Engineer: The site on this target, the potassium transporter Trk from Bacillales, features a tryptophan on a strand, with several phenylalanines nearby. The binder is a 69-residue helical minibinder.

Target: MDKSFAVFGLGRFGGTLVKAFHESGIEVIAVDKDEDKIKAYSDLATYAVRISQIDETTLNDMGVRNVNHAFVSFGDDLQASILTSLLLKDMGVPKVWTKSQNAHHTKVLEKIGVDRVIQPSHDVAKRIAKHIVSDKMIDFIELSDRYSIVEIEATPKIDGLTLQKLNLRVRYGCTIVGIQRGTEFNISPPVDEVIHEGDTLIIIGRNDDIDRFEKEGM

Starting binder: NEEDLDEEEVEQDYKDVFEVILELVIEYFEEKGDLALVARIRAEMAAAGDAEALEKVALKFLKIFANDQ

In silico complex, binder last:
Amino acid sequence: MDKSFAVFGLGRFGGTLVKAFHESGIEVIAVDKDEDKIKAYSDLATYAVRISQIDETTLNDMGVRNVNHAFVSFGDDLQASILTSLLLKDMGVPKVWTKSQNAHHTKVLEKIGVDRVIQPSHDVAKRIAKHIVSDKMIDFIELSDRYSIVEIEATPKIDGLTLQKLNLRVRYGCTIVGIQRGTEFNISPPVDEVIHEGDTLIIIGRNDDIDRFEKEGM
Amino acid sequence: NEEDLDEEEVEQDYKDVFEVILELVIEYFEEKGDLALVARIRAEMAAAGDAEALEKVALKFLKIFANDQ
């Protein structure tokens, strides 16, 4: 089942995950060595399981073979992180997400075959690299080989135009997802919405269509 | 000073969690081919300015994920 979860390590990261899953009605197995943490999450998790050793028998007995997603966040305990991640992959858990503490930890997790290594610094570098591509393009998220979502700052050229007059879809093949103005985000803005210089336009389209809009329409 | 460091670590930990939740939801809907929803999720994620805003976005889409048939 695509919606079965286990969380290993109930610190700030893991505990927050368990709370979020609980609030959304999602079943989760919560796992930690610390009895006090198990007690704290026993009413939030479907099962809260205390373990003293990490081995295949212990993991199998708690039913991890039936989960589709496992999250591993043991803080500074790199050995527990690596061993748990390795065992989960060996047991056939389809998606293992492991929080990395540093670049060395990341490299080991990648070699083990963890499906997602969680590292904020990696995401920042990717975001910065895409931002440098264009003066007008604030952010660029590749959805596929041909399609992307981009954040583009509205220029004086389009200041005062409505979305109807800009007519992104017909002229450029792009779709407006939203407009950010200061701290406000307008999702699916109406066609009579007026663009102001400095607005962040969030659009989706083919990569070459987006490039054409940035160069010709902005 | 020590309190300032703890607050930054707590803020970053919350942001990390909600980003992970959103990545999970995005991955699910990418596999289903709902690219319009994926684009909407990424747009709201990018527009969230702090951990509280990101939490609201993450929980909204996590509920959509949880209720998807």

Analyst: All the structures and outcomes here come from computation, and none from experiment.

Engineer: What does A66->V do, in the binder's third helix?

Analyst: It is predicted to be harmful. Binder A66 rests against target I26, and with valine the binder has no reliable placement. A branched side chain may be too bulky there.

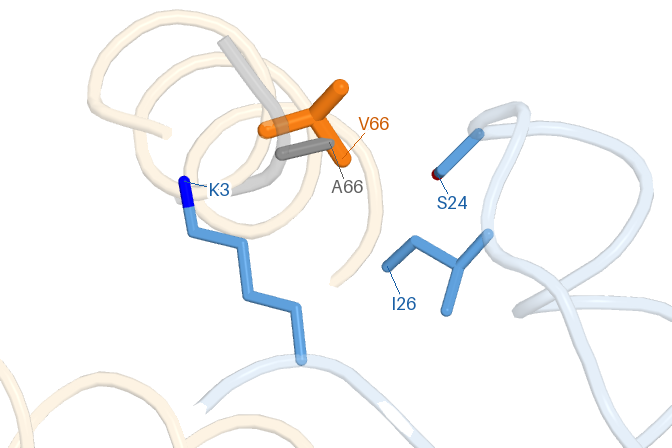
A66->V overlaid on the earlier pose, with the old side chain gray, the new one orange and target K3, S24 and I26 blue. Throughout, dashed lines are the polar contacts of just the one model drawn; the text follows the consensus of the predictions, so the two can differ.

Engineer: And V17->F/I21->A, in the first helix?

Analyst: The modelled interaction gets much weaker. Binder V17 sits against target F13, T16 and L17, and binder I21 also meets L17. The variant's pose is uncertain. Crowding at 17 and lost hydrophobic contact at 21 are both plausible, but this trial cannot separate them.

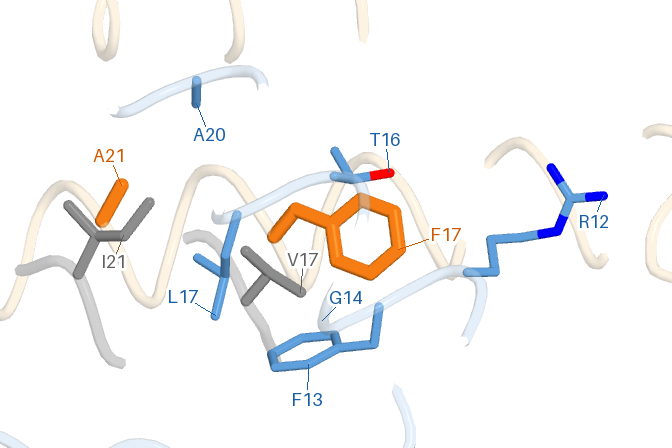
V17->F/I21->A, with target residues including F13, T16 and L17.

Engineer: What about F65->S, in the third helix?

Analyst: That is a poorer predicted binder. Binder F65 lies against target K3, F5 and I26, and its backbone hydrogen-bonds to K3. With serine, no dependable pose emerges, probably because a small polar group cannot cover that largely nonpolar patch.

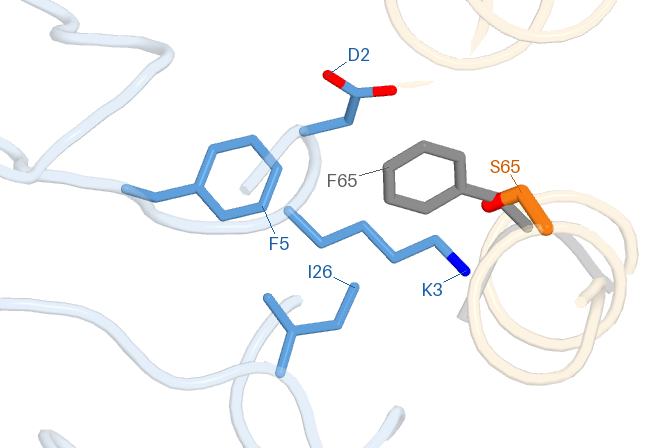
F65->S overlaid on the earlier pose, near target K3, F5 and I26.

Engineer: How does D13->W/F65->E fare?

Analyst: It is predicted to destabilize the complex greatly, and the pose is unresolved. The edits remove both the first-helix acid that pairs with target R12 and the ring beside target F5 and I26. Either loss could matter.

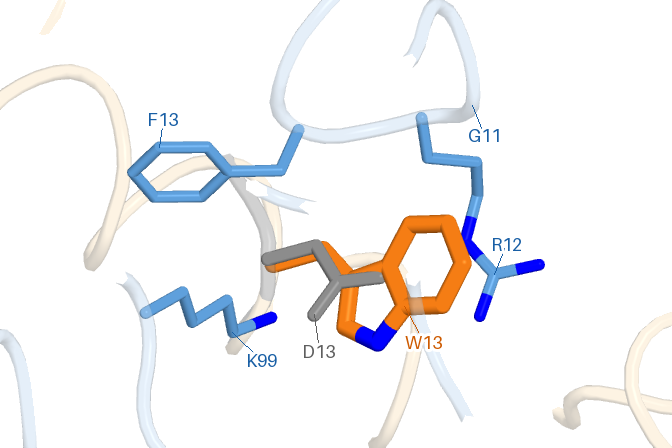
D13->W overlaid on the earlier pose, near target R12, F13 and K99.

Engineer: What happens with A43->W, in the second helix?

Analyst: It is predicted to be helpful and enters the working design. The alanine has no consistent target contact, whereas tryptophan reaches target F185 and I202. Binder R42 also gains contact with target L143. The large ring seems to extend the interface onto another hydrophobic surface.

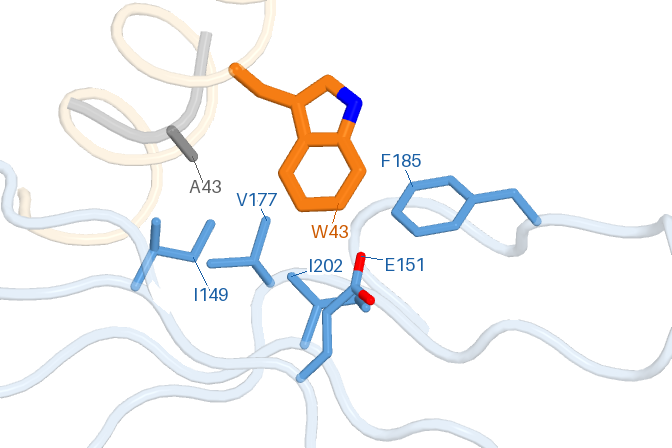
A43->W, with target residues including V177, F185 and I202.

Engineer: On that background, what of V10->Y/Y28->I, both in the first helix?

Analyst: The modelled interaction gets weaker. Tyrosine at 10 meets target R12 as valine does. Binder Y28 lies along target K3, but isoleucine only grazes target H69. Losing that ring may be the cost, despite new contacts from binder L24 to target F71 and from binder A66's backbone to K3, though neither edit is tested alone.

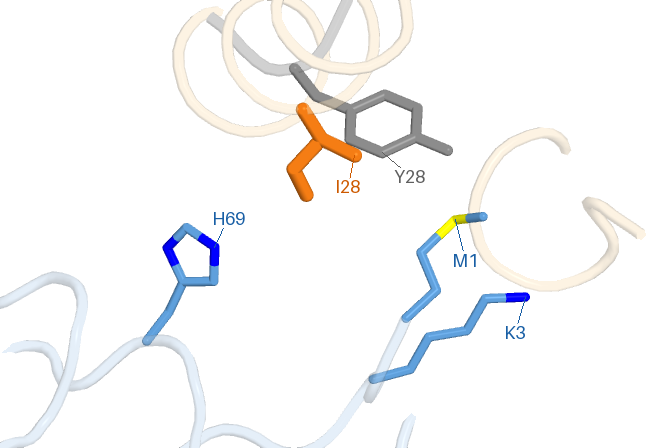
Y28->I, with target M1, K3 and H69.

Engineer: And K15->M/V17->T, in the same helix?

Analyst: The pair is predicted to stabilize the complex, and both edits are kept. Binder K15 has no steady partner, and methionine just brushes target R127. Threonine, close to valine in shape, retains target F13, T16 and L17. Binder Y14 and D16 lose touch with target T16 and P120, respectively, so the contacts leave the gain unexplained.

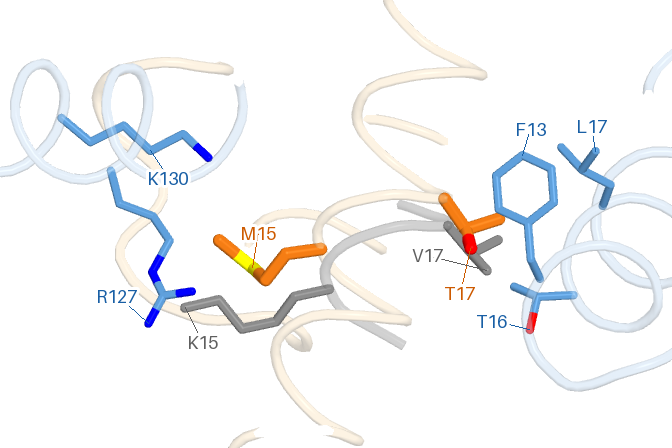
K15->M/V17->T, with target F13, T16, L17, R127 and K130.

Engineer: What does A66->Y do?

Analyst: It is predicted to be very harmful. Tyrosine keeps the contact with target I26 and hydrogen-bonds to the backbone of target G25, but the binder shifts. Taken with the valine result, this suggests that the position has little spare room.

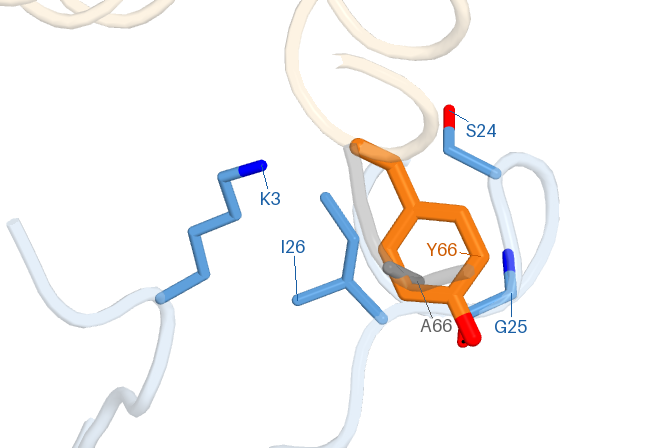
A66->Y, with target K3, S24, G25 and I26.

Engineer: How about V20->L/A48->D, in the first helix and a loop?

Analyst: That is a much poorer predicted binder. Leucine meets the same target residues as valine: F13, F71, W97 and I118. However, binder E23 loses target W97, and binder E27 loses its salt bridge to target R116. The longer side chain may wedge the helix outward. Position 48 goes from no steady contact to skimming target H131, and its new charge could also contribute.

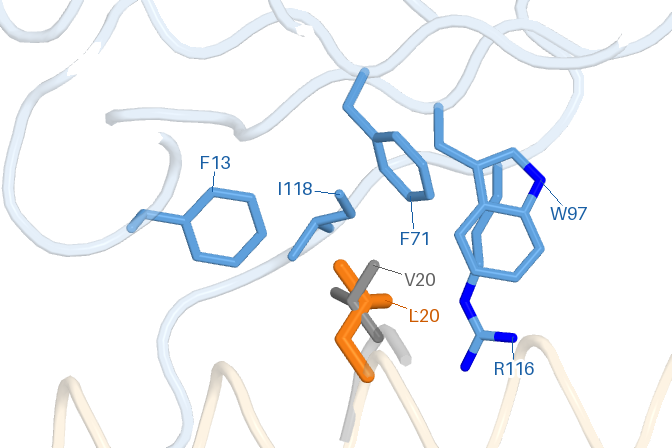
V20->L, with target F13, F71, W97, R116 and I118.

Engineer: What comes of F18->Y/E30->L, in the first helix?

Analyst: The modelled interaction gets stronger, and both edits join the working design. Tyrosine keeps the ring against target T16 while adding a hydroxyl. Leucine reaches target L143 and Y147, where glutamate has no stable contact. The pose moves, bringing binder I26, L35 and R42 against target L143, I204 and I149, respectively. This trial alone cannot apportion the credit.

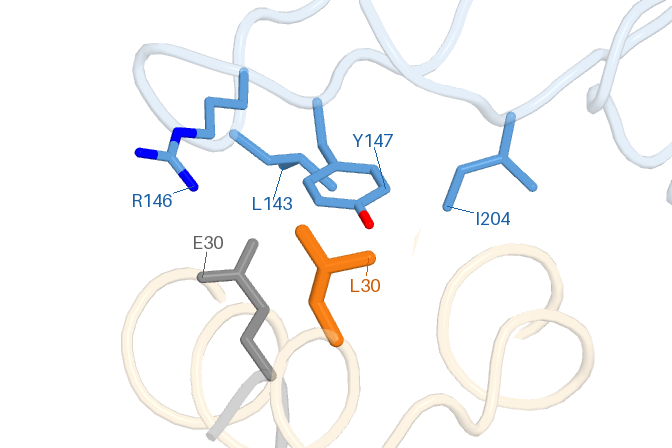
E30->L, with target L143, R146, Y147 and I204.

Engineer: And F65->W/A66->K?

Analyst: Together they are predicted to destabilize the complex severely. Tryptophan retains target K3, F5 and I26, and lysine retains I26, so the contacts show no clear cause. Extra bulk, or a positive charge near target K3, might be responsible.

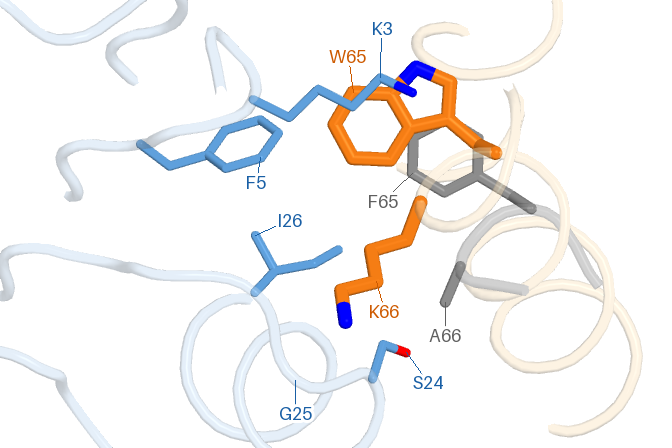
F65->W/A66->K, with target residues including K3, F5 and I26.

Engineer: What about Y14->Q/L30->K, in the first helix?

Analyst: The modelled interaction becomes far weaker. Glutamine gives up the tyrosine's contact with target R12, and lysine gives up target L143 and Y147. The binder shifts and sheds other hydrophobic contacts, although its E19 gains a salt bridge to target R127. Aromatic rings pack well against arginine, so the loss at 14 may matter, as may the new charge at 30.

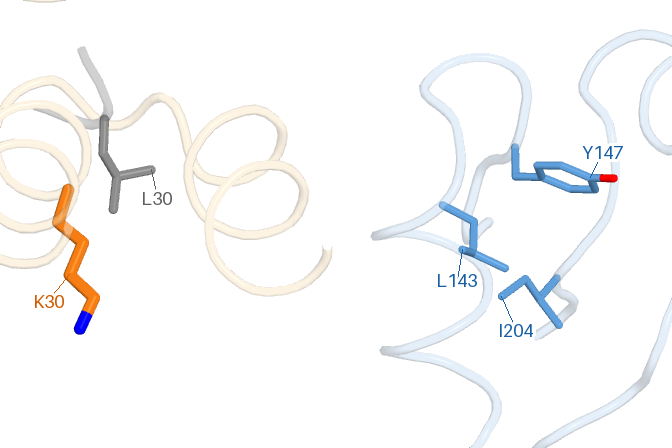
L30->K, with target L143, Y147 and I204.

Engineer: How does Y14->F/L24->H compare with the working design?

Analyst: It is a far poorer predicted binder, with no trustworthy pose. Binder L24 nestles among target F5, F21, H69 and W97, where a polar histidine probably fits badly. Removing the hydroxyl from binder Y14, beside target R12, looks milder, but its effect is not isolated.

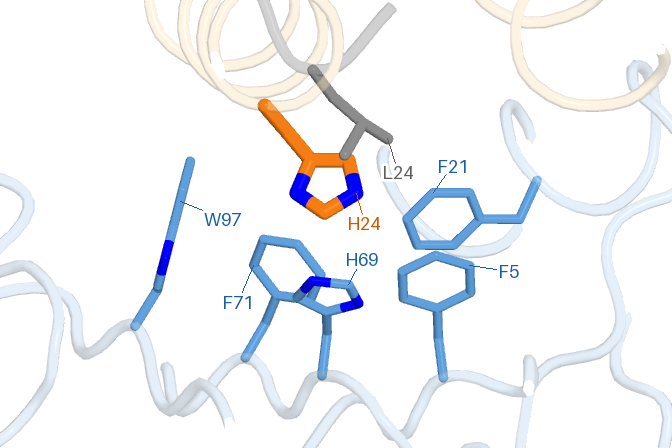
L24->H, with target F5, F21, H69, F71 and W97.

Engineer: What does L30->E do by itself?

Analyst: It is predicted to be harmless, with no real gain either, so leucine stays. Glutamate loses target L143 and Y147, while binder E19 pairs with target R127. Since this reversal costs so little, F18->Y probably accounts for the earlier improvement.

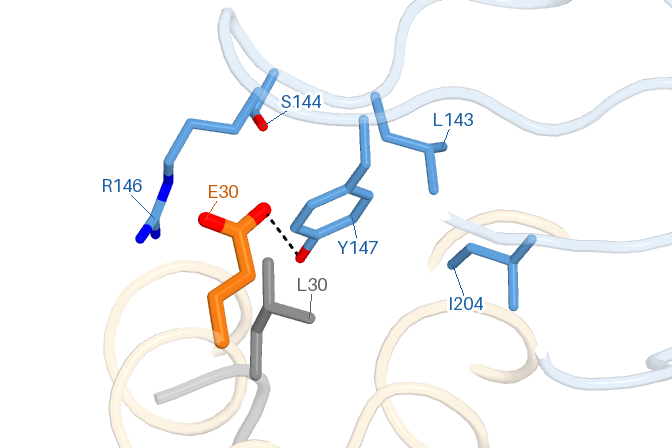
L30->E, with target residues including L143, R146 and Y147.

Engineer: And L30->Y?

Analyst: The modelled interaction is essentially unchanged, and leucine again stays. Tyrosine holds target L143 but not Y147, and binder W43 picks up target Q180. Acidic, aliphatic and aromatic residues all fare alike at 30, which suggests it contributes little.

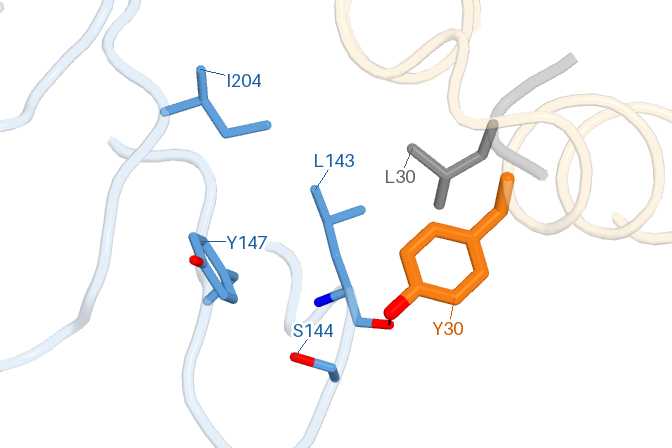
L30->Y, with target L143, S144, Y147 and I204.

Engineer: What happens with D6->T/W43->A, in the N-terminal loop and second helix?

Analyst: The pair is predicted to be helpful and is carried forward. Neither residue at 6 has a steady target contact, and alanine at 43 gives up target F185. Binder contacts with target L143, Y147 and I204 also fall away. In exchange, binder L5 and E9 meet target H122, and binder D16 hydrogen-bonds to target S121. That trade may explain the gain, though neither edit can claim it alone. The tryptophan that helps earlier is dispensable here.

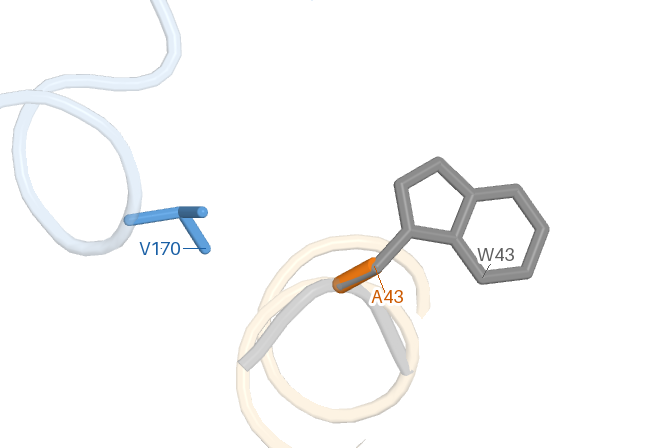
W43->A, with the old binder overlaid on the new pose, near target V170.

Engineer: Which design comes out best overall?

Analyst: That one, a far better predicted binder than the start, with a confidently modelled interface. It carries D6->T/K15->M/V17->T/F18->Y/E30->L.

Its sequence: NEEDLTEEEVEQDYMDTYEVILELVIEYFLEKGDLALVARIRAEMAAAGDAEALEKVALKFLKIFANDQ

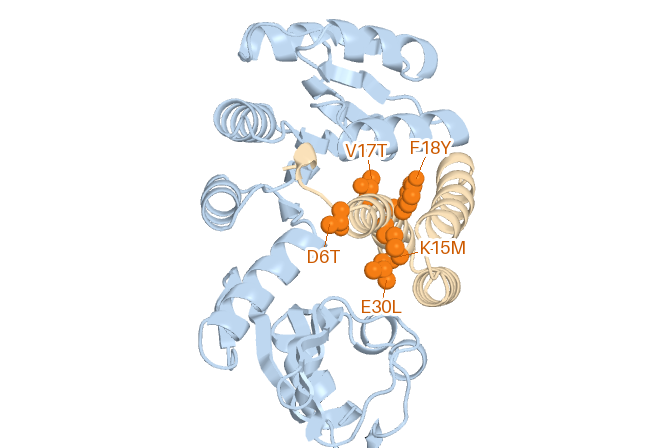
The whole final complex, with the target pale blue, the binder pale orange and side chains that differ from the start as orange spheres.

Engineer: So what does this target want from a binder?

Analyst: The predictions favor a first helix that lays compact side chains on the target's hydrophobic surface around F13, L17, F71 and W97. In the binder, that means threonine or valine at 17, valine at 20, isoleucine at 21 and leucine at 24. Around them, the best design has tyrosines at 14, 18 and 28, while its D13 pairs with target R12 and its E27 with target K95 and R116. Much of this rests on paired edits or on contacts alone.

Single edits give clearer support for binder F65 against target K3, F5 and I26, with a small alanine at 66. Binder position 30 is fairly tolerant, and the value of a large ring at 43 seems to depend on context. The predictions argue against polar replacements at 24 or 65 and added bulk at 17, 20 or 66, even where a larger residue keeps or adds contacts.